# Reading a minibinder's interface with an ArsR family regulator

A lone tryptophan sits on a helix in this binding site, among loops that carry phenylalanines and charged side chains. The site belongs to the target, an ArsR family transcriptional regulator from Kribbella, and its partner is a 91-residue helical minibinder.

Target sequence: MSKPAMIHVTYIETTPEKLWEALTSGAFTQLYWFGRRIESDWTVGSPVRFYDSADDSLTDSGEVLLYDEPKTLAYTFKNEFLEARADEAPGRVTFTIEPAGKNVVKLQVVHDEIAEDTVEGWRNGWAPILANLKTYLETNRTLEITFS

Starting binder: GLRRFFRDVSRFLRLVRSGRYSRAELEREAGEFLLEALVEEGDNAIFRYQYFMDQLRKTAAVSKELRRRFKKVFQEALREAERRRRRRRRR

Here is the predicted structure of the unmutated complex.
Amino acid sequence: MSKPAMIHVTYIETTPEKLWEALTSGAFTQLYWFGRRIESDWTVGSPVRFYDSADDSLTDSGEVLLYDEPKTLAYTFKNEFLEARADEAPGRVTFTIEPAGKNVVKLQVVHDEIAEDTVEGWRNGWAPILANLKTYLETNRTLEITFS
Amino acid sequence: GLRRFFRDVSRFLRLVRSGRYSRAELEREAGEFLLEALVEEGDNAIFRYQYFMDQLRKTAAVSKELRRRFKKVFQEALREAERRRRRRRRR
């Protein structure tokens, strides 16, 4: 049986510590993650919750699996806002951070333990988030995708 | 595609900012372009929801109540898009 997964690798001009903060602080996630504010006590087994900063509705939820700052972060991850996905079991998201030169880090994101027919949807959801994360860390701006 | 979706969201927000349309008209307009977008390409619903809600939040003319209503409109459009996709697969 294949093991379906979304895998994303990018290089970011930043430090491991700055990237870690951007991944774990709701003040930062709401900037690049389309208004979603992450919250957790950041102990293994504690909840991870994402809230829409505009109305505090729950958008995604999970549980901390690993908190090895500033190297590896893992938590389970379930969409809570799409009714079509209400019956899905939580997947697993793993962020791996490696120094990759002067003021450069390699970030690998693996989202696995997901059904094969959901992989493309998750990939399409992650791609702009991770692009915004990189842009934010490098420029203090997020991508501006508008047509007037 | 996504470029059309971004354009449609921008156009929709201009309609909201104009003040010339009733809530029912805005909900109908949103429902139409959202349904079209959600049927058009595979499963992009996660990103389209993220983007749409973020743009609503950033638009001063969209009150908290209107955001809740348009969230409901998105969810209805998604349910209908899913019904249409299931019908196609059975063929």
């Amino acid at each position: 049986m294949s093991k379906p997964a979304m895998i994303h690798v990018t290089y970011i001009e930043t430090t491991p510590e700055k990237l870690w903060e951007a991944l774990t602080s709701g003040a930062f996630t709401q900037l690049y993650w389309f208004g979603r504010r992450i919250e957790s006590d950041w102990t293994v087994g504690s909840p991870v919750r994402f809230y829409d900063s505009a109305d505090d509705s729950l958008t995604d939820s999970g549980e901390v699996l690993l908190y090895d700052e500033p190297k590896t972060l893992a938590y389970t991850f379930k969409n809570e806002f799409l009714e079509a996905r209400a019956d899905e079991a939580p997947g697993r998201v793993t962020f791996t951070i490696e120094p990759a030169g002067k003021n450069v880090v390699k970030l690998q994101v693996v989202h696995d333990e997901i059904a094969e027919d959901t992989v493309e949807g998750w990939r399409n959801g992650w791609a702009p988030i991770l692009a915004n994360l990189k842009t934010y860390l490098e420029t203090n701006r997020t991508l501006e995708i508008t047509f007037s | 595609g996504l470029r059309r979706f971004f354009r449609d969201v921008s156009r929709f927000l201009r309609l909201v900012r104009s003040g010339r349309y009733s809530r029912a008209e805005l909900e109908r307009e949103a429902g139409e372009f959202l349904l079209e977008a959600l049927v058009e390409e595979g499963d992009n619903a996660i990103f389209r929801y993220q983007y749409f809600m973020d743009q609503l939040r950033k638009t001063a003319a969209v009150s908290k109540e209107l955001r809740r209503r348009f969230k409901k409109v998105f969810q209805e459009a998604l349910r209908e898009a899913e019904r249409r996709r299931r019908r196609r697969r059975r063929r």

Every structure and every shift in binding described here is computed, and none is measured. Each round makes one change to the reference, the best design so far.

## Round 1: Q50L

Binder Q50, on helix 3, rests against target F34 and R36. How does leucine fare in its place?

Prediction: Leucine ranks higher, and Q50L enters the reference. It keeps both neighbours and adds target I129, so a nonpolar side chain probably suits this largely oily patch. Nearby, the hydrogen bond to target N124 passes from binder N44 to the backbone of binder D43.

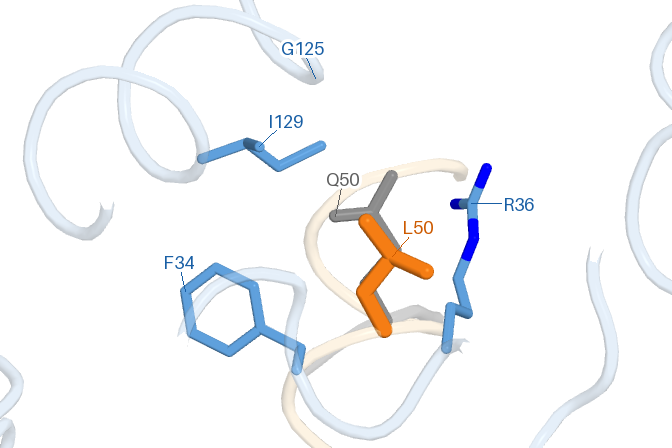
Q50L with target F34, R36 and I129, showing the old side chain in gray, the new one in orange and target residues in blue. Dashes in these pictures mark polar contacts in a single prediction; the text follows the consensus of the predictions, so the two can differ.

## Round 2: Y49V

Next along helix 3, binder Y49 lies against target F81. What happens with the smaller valine?

Prediction: Valine comes out far behind, and Y49 stays. The model finds no reliable placement for the binder, so new contacts cannot be read. A short, branched side chain may be a poor substitute for a ring beside target F81.

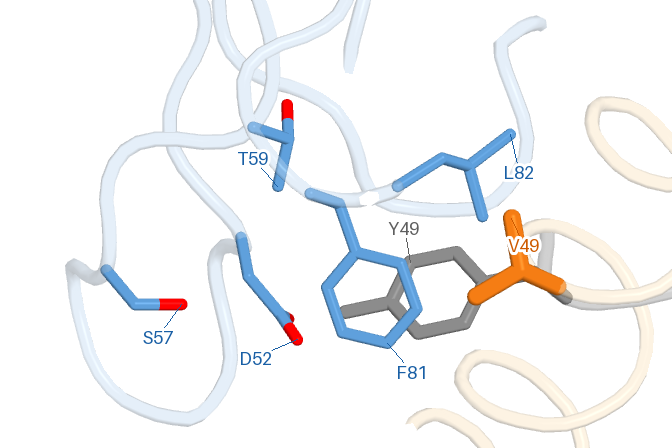
Y49V near target D52, F81 and L82.

## Round 3: D43Y

Binder loop residue D43 touches target E120, and its backbone hydrogen-bonds to target N124. What does a large aromatic residue do here?

Prediction: Predicted affinity is lower, so the reference keeps D43. Tyrosine meets target L82, R85, T118, G121 and W122 and hydrogen-bonds to target R85 and E88, but binder L50 loses target F34 and I129. The bulky ring may win its contacts at the expense of helix 3.

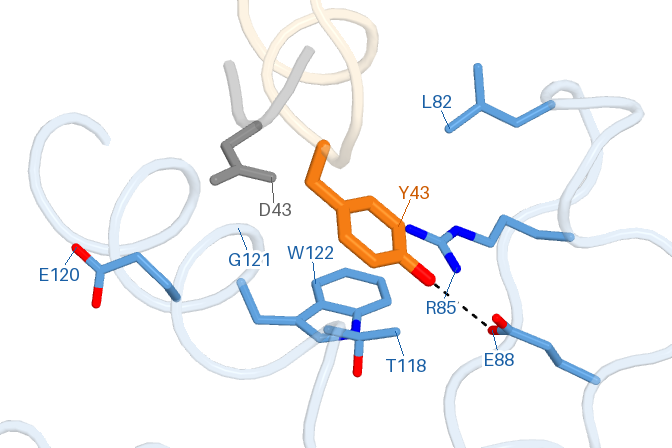
D43Y among target L82, R85, E88, E120 and W122.

## Round 4: D54Q

Binder D54, on helix 3, sits against target F34. How does a longer, neutral glutamine compare?

Prediction: The design is far less likely to bind, by the model, and D54 remains. No dependable arrangement of the complex emerges. Aspartate's charge or shortness may matter, but its contact with target F34 does not explain so large an effect.

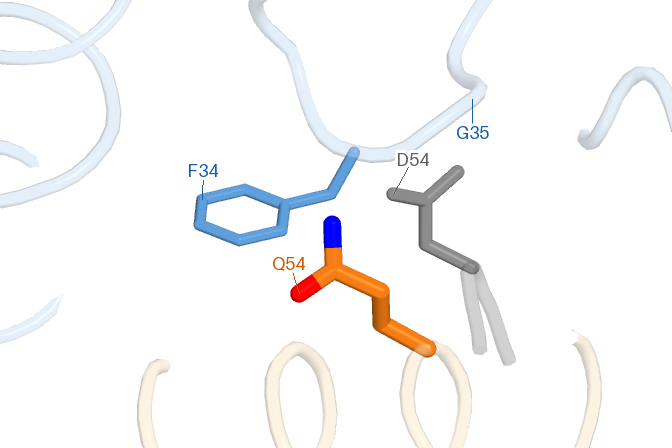
D54Q beside target F34 and G35.

## Round 5: Y49H

Binder Y49 still leans on target F81 from helix 3. What follows if its ring becomes a histidine?

Prediction: Histidine comes out ahead, and Y49H is carried forward. It stays against target F81 and adds a hydrogen bond to target R36. Unlike valine, it offers both a flat face and a nitrogen that can accept a hydrogen bond, which plausibly suits these neighbours.

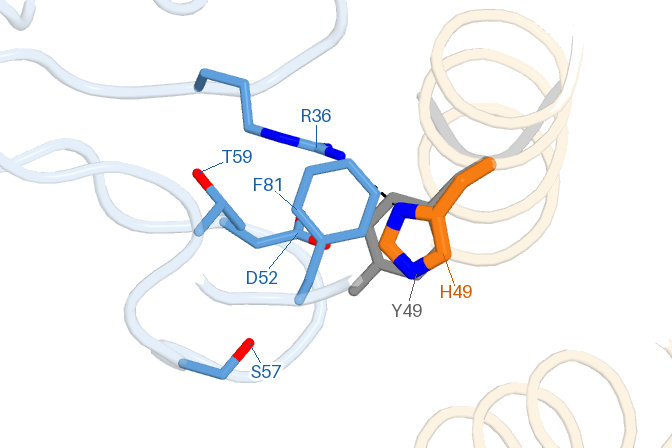
Y49H with target R36, D52 and F81.

## Round 6: Q75N

On helix 4, binder Q75 hydrogen-bonds to the backbone of target F81. What is the effect of shortening it by one carbon?

Prediction: The change is predicted to stabilize the complex and joins the reference. N75 bonds to the backbone of both target F81 and E83 and rests against E83, suggesting that the shorter amide fits this loop more closely. Binder D43, H49 and L50 gain target G121, L82 and G125 respectively, while some other contacts lapse, including binder F47 with target F34.

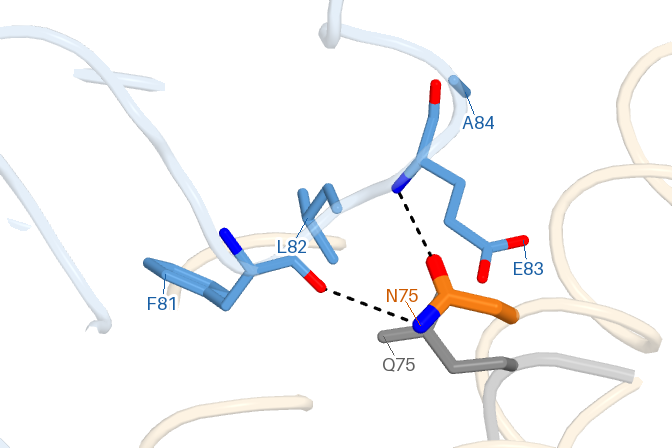
Q75N along target F81, L82, E83 and A84.

## Round 7: S10E

Binder S10, on helix 1, has no lasting contact with the target. Does a negative charge there matter?

Prediction: Glutamate ranks lower, so S10 is retained. E10 finds no steady partner either. Binder L50 loses target G125 and binder N44 settles against target N124, but these shifts offer no clear explanation.

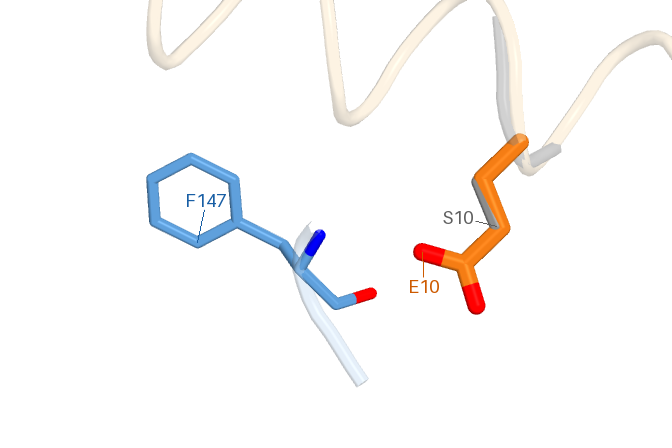
S10E with target F147.

## Round 8: N44F

In the current reference, binder loop residue N44 hydrogen-bonds to target N124. How does phenylalanine do in this spot?

Prediction: Predicted affinity is far lower, and the change is dropped. The hydrogen bond is gone, and F44 lies against target F147 instead. Its ring cannot supply the amide's polar bond, and the new neighbour suggests that the binder sits differently.

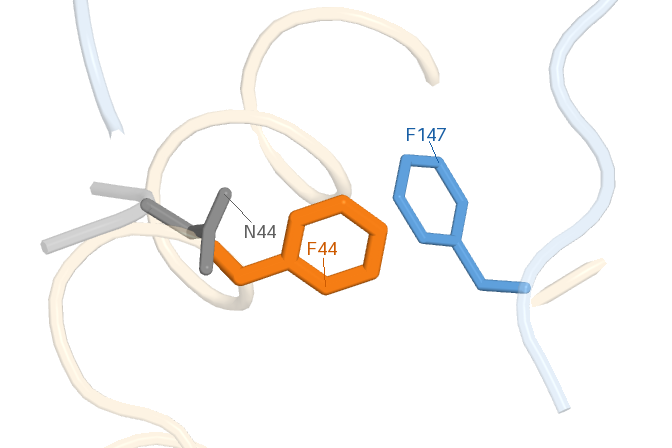
N44F with target F147, the earlier binder overlaid on the new pose.

## Round 9: N44T

Threonine is small and polar. What happens when it replaces binder N44, the hydrogen-bond partner of target N124?

Prediction: This design falls far behind, leaving N44 in place. T44 only grazes target N124, and binder H49 loses its bond to target R36. Polarity alone seems insufficient, perhaps because the hydroxyl lacks the amide's reach.

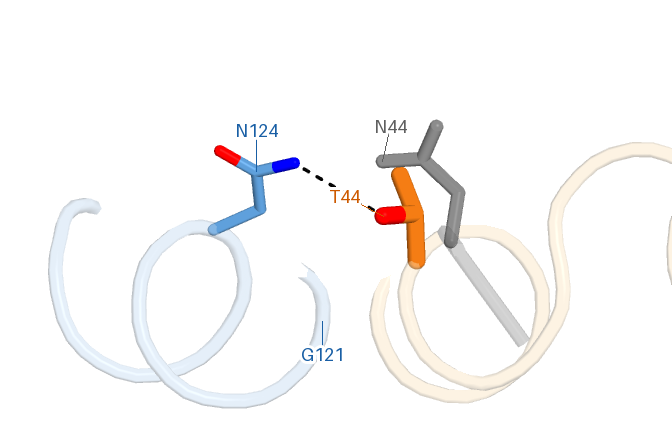
N44T near target G121 and N124.

## Round 10: R67N

Binder R67, on helix 4, forms salt bridges with target D52 and D55 and lies against target A54 and D55. How does asparagine compare?

Prediction: It is predicted to destabilize the complex greatly, so R67 stays. N67 merely brushes target A54, and the likely cost is the loss of a long, positive side chain facing an acidic patch. Binder K64 gains a salt bridge to target D56, but binder helix 1 loses contacts with target I145 and F147, and binder H49 no longer bonds to target R36.

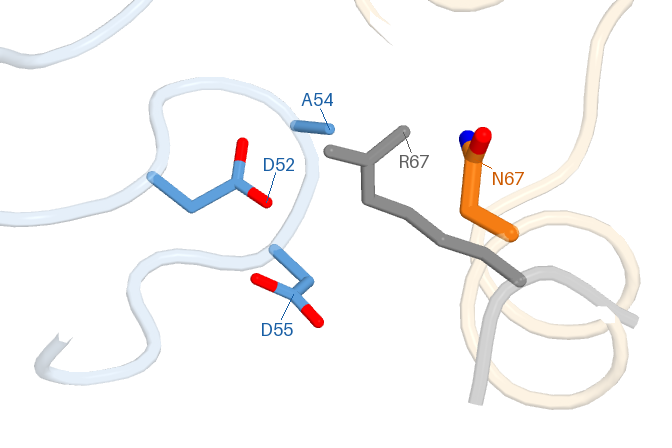
R67N facing target D52, A54 and D55.

## Round 11: G42P

Binder G42, in a loop, makes only glancing contact with target E120. What does a rigid proline do in place of flexible glycine?

Prediction: The two rank about level, and the reference keeps G42. Proline just skims target R85, while binder F47 regains target F34 and binder D43 loses target G121. The position appears peripheral to the interface.

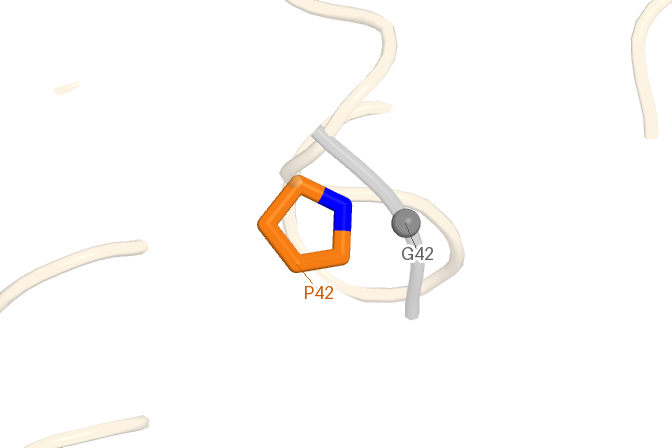
G42P, with the earlier binder overlaid on the new pose and no target residue close enough to draw.

## Round 12: F74L

Binder F74, on helix 4, presses against target L82. Leucine is also hydrophobic, so how does the swap turn out?

Prediction: Leucine ranks far lower, and F74 is kept. The model cannot place the binder with confidence. The larger ring may fill space beside target L82 or brace the binder's own helices, though neither idea can be confirmed here.

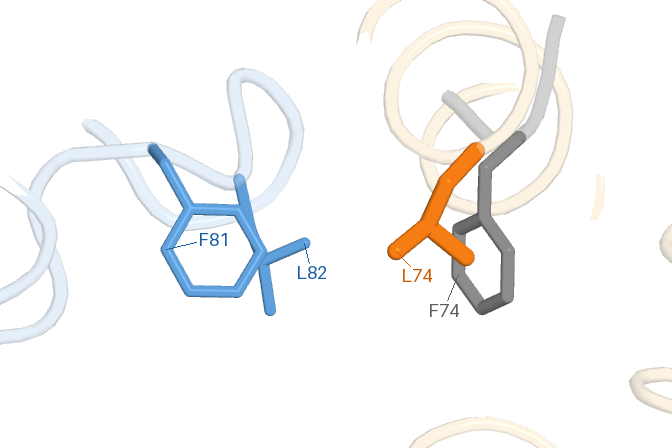
F74L beside target F81 and L82.

## Round 13: K64R

Binder K64, on helix 4, has no consistent target partner. What comes of keeping its charge but switching to arginine?

Prediction: Predicted affinity is essentially unchanged, and K64 remains. R64 reaches target D55 without forming a salt bridge, while binder R57 loses target G35. These small differences may cancel or simply count for little.

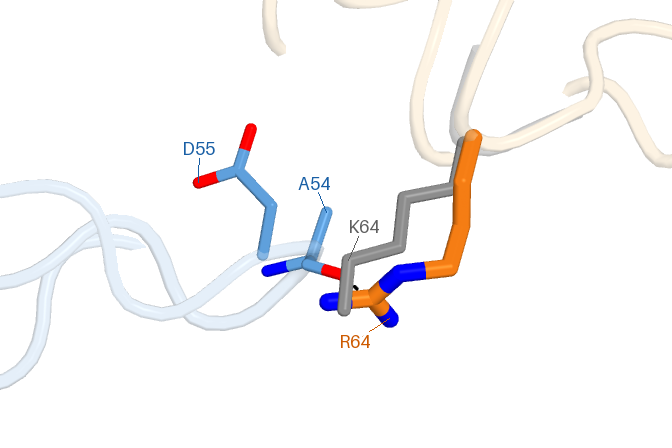
K64R near target A54 and D55.

## Round 14: R79Y

Further along helix 4, binder R79 makes a salt bridge with target E83. What does tyrosine bring to this position?

Prediction: By the model, binding becomes far less likely, so R79 stays. Y79 hardly reaches target A84, and binder D43, L50 and R57 all shed contacts. Losing the charge pair is the probable cause, and a new salt bridge from binder E82 to target R85 does not appear to compensate.

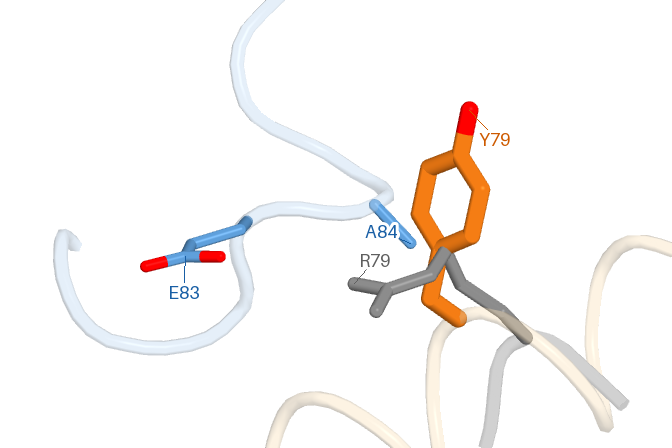
R79Y with target E83 and A84.

## Round 15: H49V

Binder H49 hydrogen-bonds to target R36 and touches target F81 and L82. How does valine fare on helix 3 in this reference?

Prediction: Valine comes out far behind, and histidine is retained. V49 still touches target F81 and L82 but cannot bond to target R36. Since valine also trails tyrosine, that bond is unlikely to be the whole reason. The missing ring and valine's weak preference for helices may both contribute.

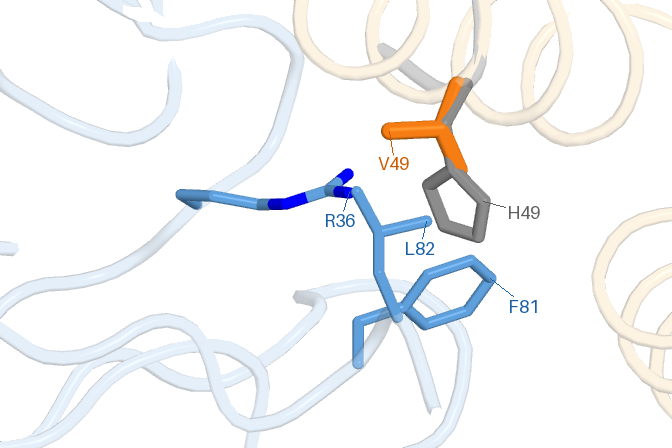
H49V among target R36, F81 and L82.

## Round 16: A61S

Binder A61 lies in a loop with no steady hold on the target. Does adding a hydroxyl make a difference?

Prediction: The ranking hardly moves, and A61 stays. Serine also finds no regular partner, which probably explains the tolerance. Binder L50 loses target G125 here too, so that contact alone is a poor guide to outcomes.

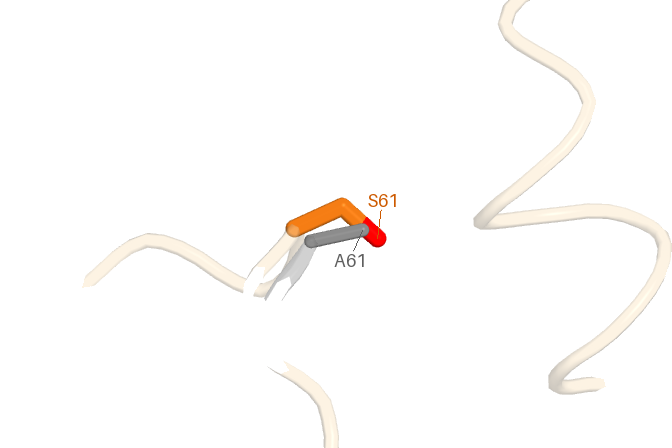
A61S, with no target residue near enough to show.

## Round 17: N44H

Histidine, like asparagine, can donate and accept hydrogen bonds. What happens when it replaces binder N44, which bonds from its loop to target N124?

Prediction: Histidine ranks far lower and is set aside. It makes only faint contact with target N124, and binder L50 loses target G125. Together with phenylalanine and threonine, this suggests that the position depends on asparagine's particular size and geometry.

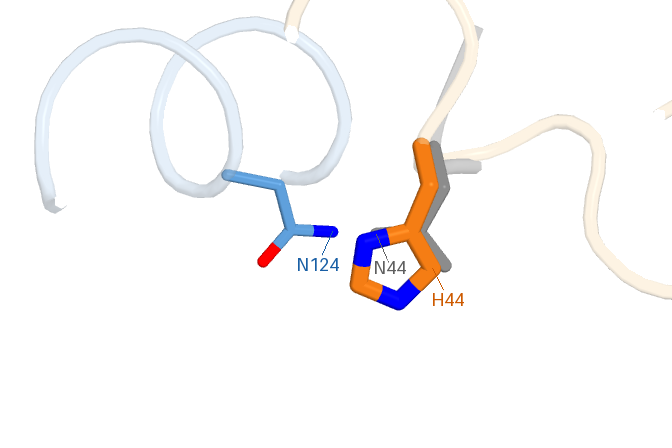
N44H beside target N124.

## Round 18: N75I

Binder N75, on helix 4, bonds to the backbone of target F81 and E83 and touches E83. With target F81 so close, how does hydrophobic isoleucine do?

Prediction: The change is predicted to destabilize the complex, so N75 remains. I75 rests on target F81, but its side chain cannot form hydrogen bonds, and binder H49 loses target L82 among other shifts. Both glutamine and asparagine bond to this backbone, and nonpolar contact seems an incomplete replacement.

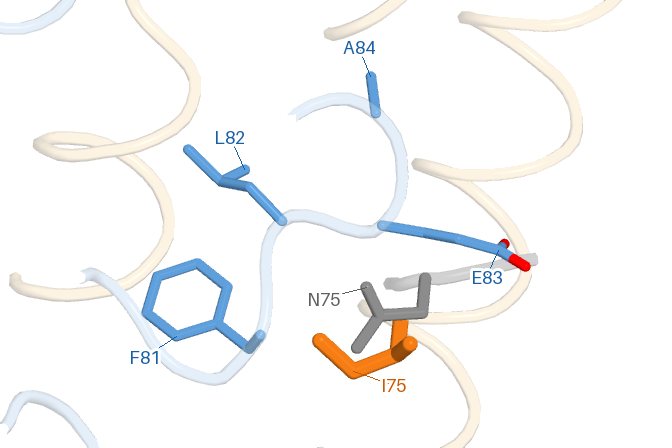
N75I along target F81, L82, E83 and A84.

## Round 19: S63T

Binder S63, in the loop before helix 4, makes no persistent target contact. What does threonine's extra methyl group do?

Prediction: Threonine comes out ahead, and S63T enters the reference. T63 has no steady target contact either. Elsewhere, binder I46 gains target F81 and binder E82 forms a salt bridge with target R85, while binder L50 and R57 lose target G125 and G35. The effect may be indirect, through the set of helix 4, but the contacts do not settle this.

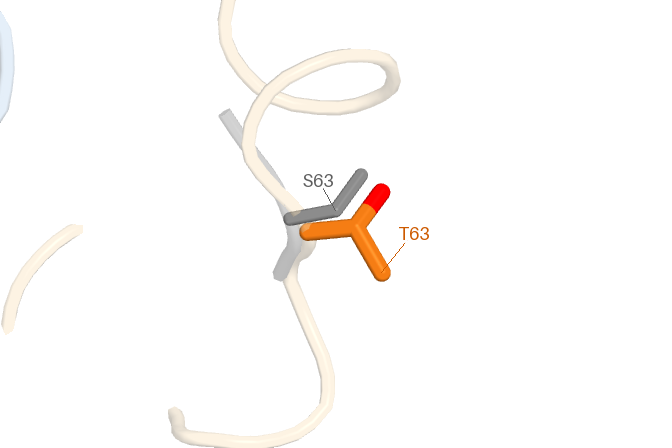
S63T, with no target residue within drawing range.

## The resulting design

The best design overall carries Y49H, Q50L, S63T and Q75N. It ranks far higher than the starting binder, and its interface is predicted with confidence.

Final binder: GLRRFFRDVSRFLRLVRSGRYSRAELEREAGEFLLEALVEEGDNAIFRHLYFMDQLRKTAAVTKELRRRFKKVFNEALREAERRRRRRRRR

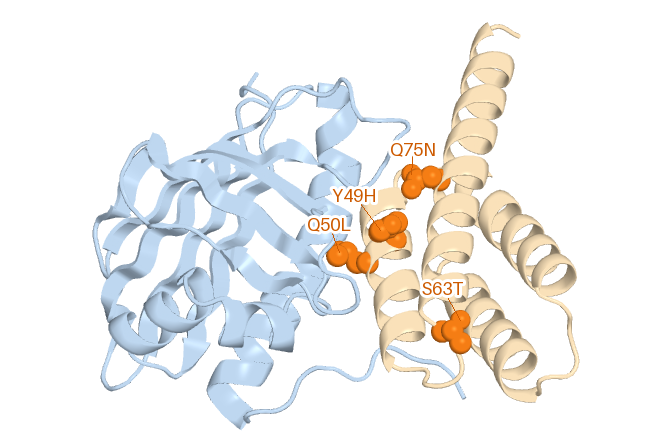
The whole final complex, with the target in pale blue, the binder in pale orange and side chains that differ from the start as orange spheres.

## What this target wants from a binder

On binder helix 3, the predictions favor leucine at 50, against target F34, R36 and I129, and a ring at 49, ideally a histidine that touches target F81 and bonds to target R36. They also favor aspartate over glutamine at 54, for unclear reasons. Binder I46 covers the target's tryptophan, W122, and binder F47 meets target F34 and P128, while binder R3, F6 and Y51 engage the target's tail at I145 and F147. Those five binder positions go untested.

On binder helix 4, the predictions favor arginine at 67 for target D52 and D55, arginine at 79 near target E83, and phenylalanine at 74 near target L82, although the last two are not among the final model's steady contacts. Asparagine is preferred at binder 75, facing the backbone of target F81 and E83, and at binder loop position 44, facing target N124. Threonine is favored at binder 63 without steady contact of its own.

The changes to avoid, by these predictions, are trading the binder's rings at 49 and 74 for smaller aliphatic groups, removing its positive charges at 67 and 79, and replacing its hydrogen-bonding asparagines. Glutamate at binder 10 is also disfavored, as is a bulky tyrosine at binder 43, even though it touches more of the target.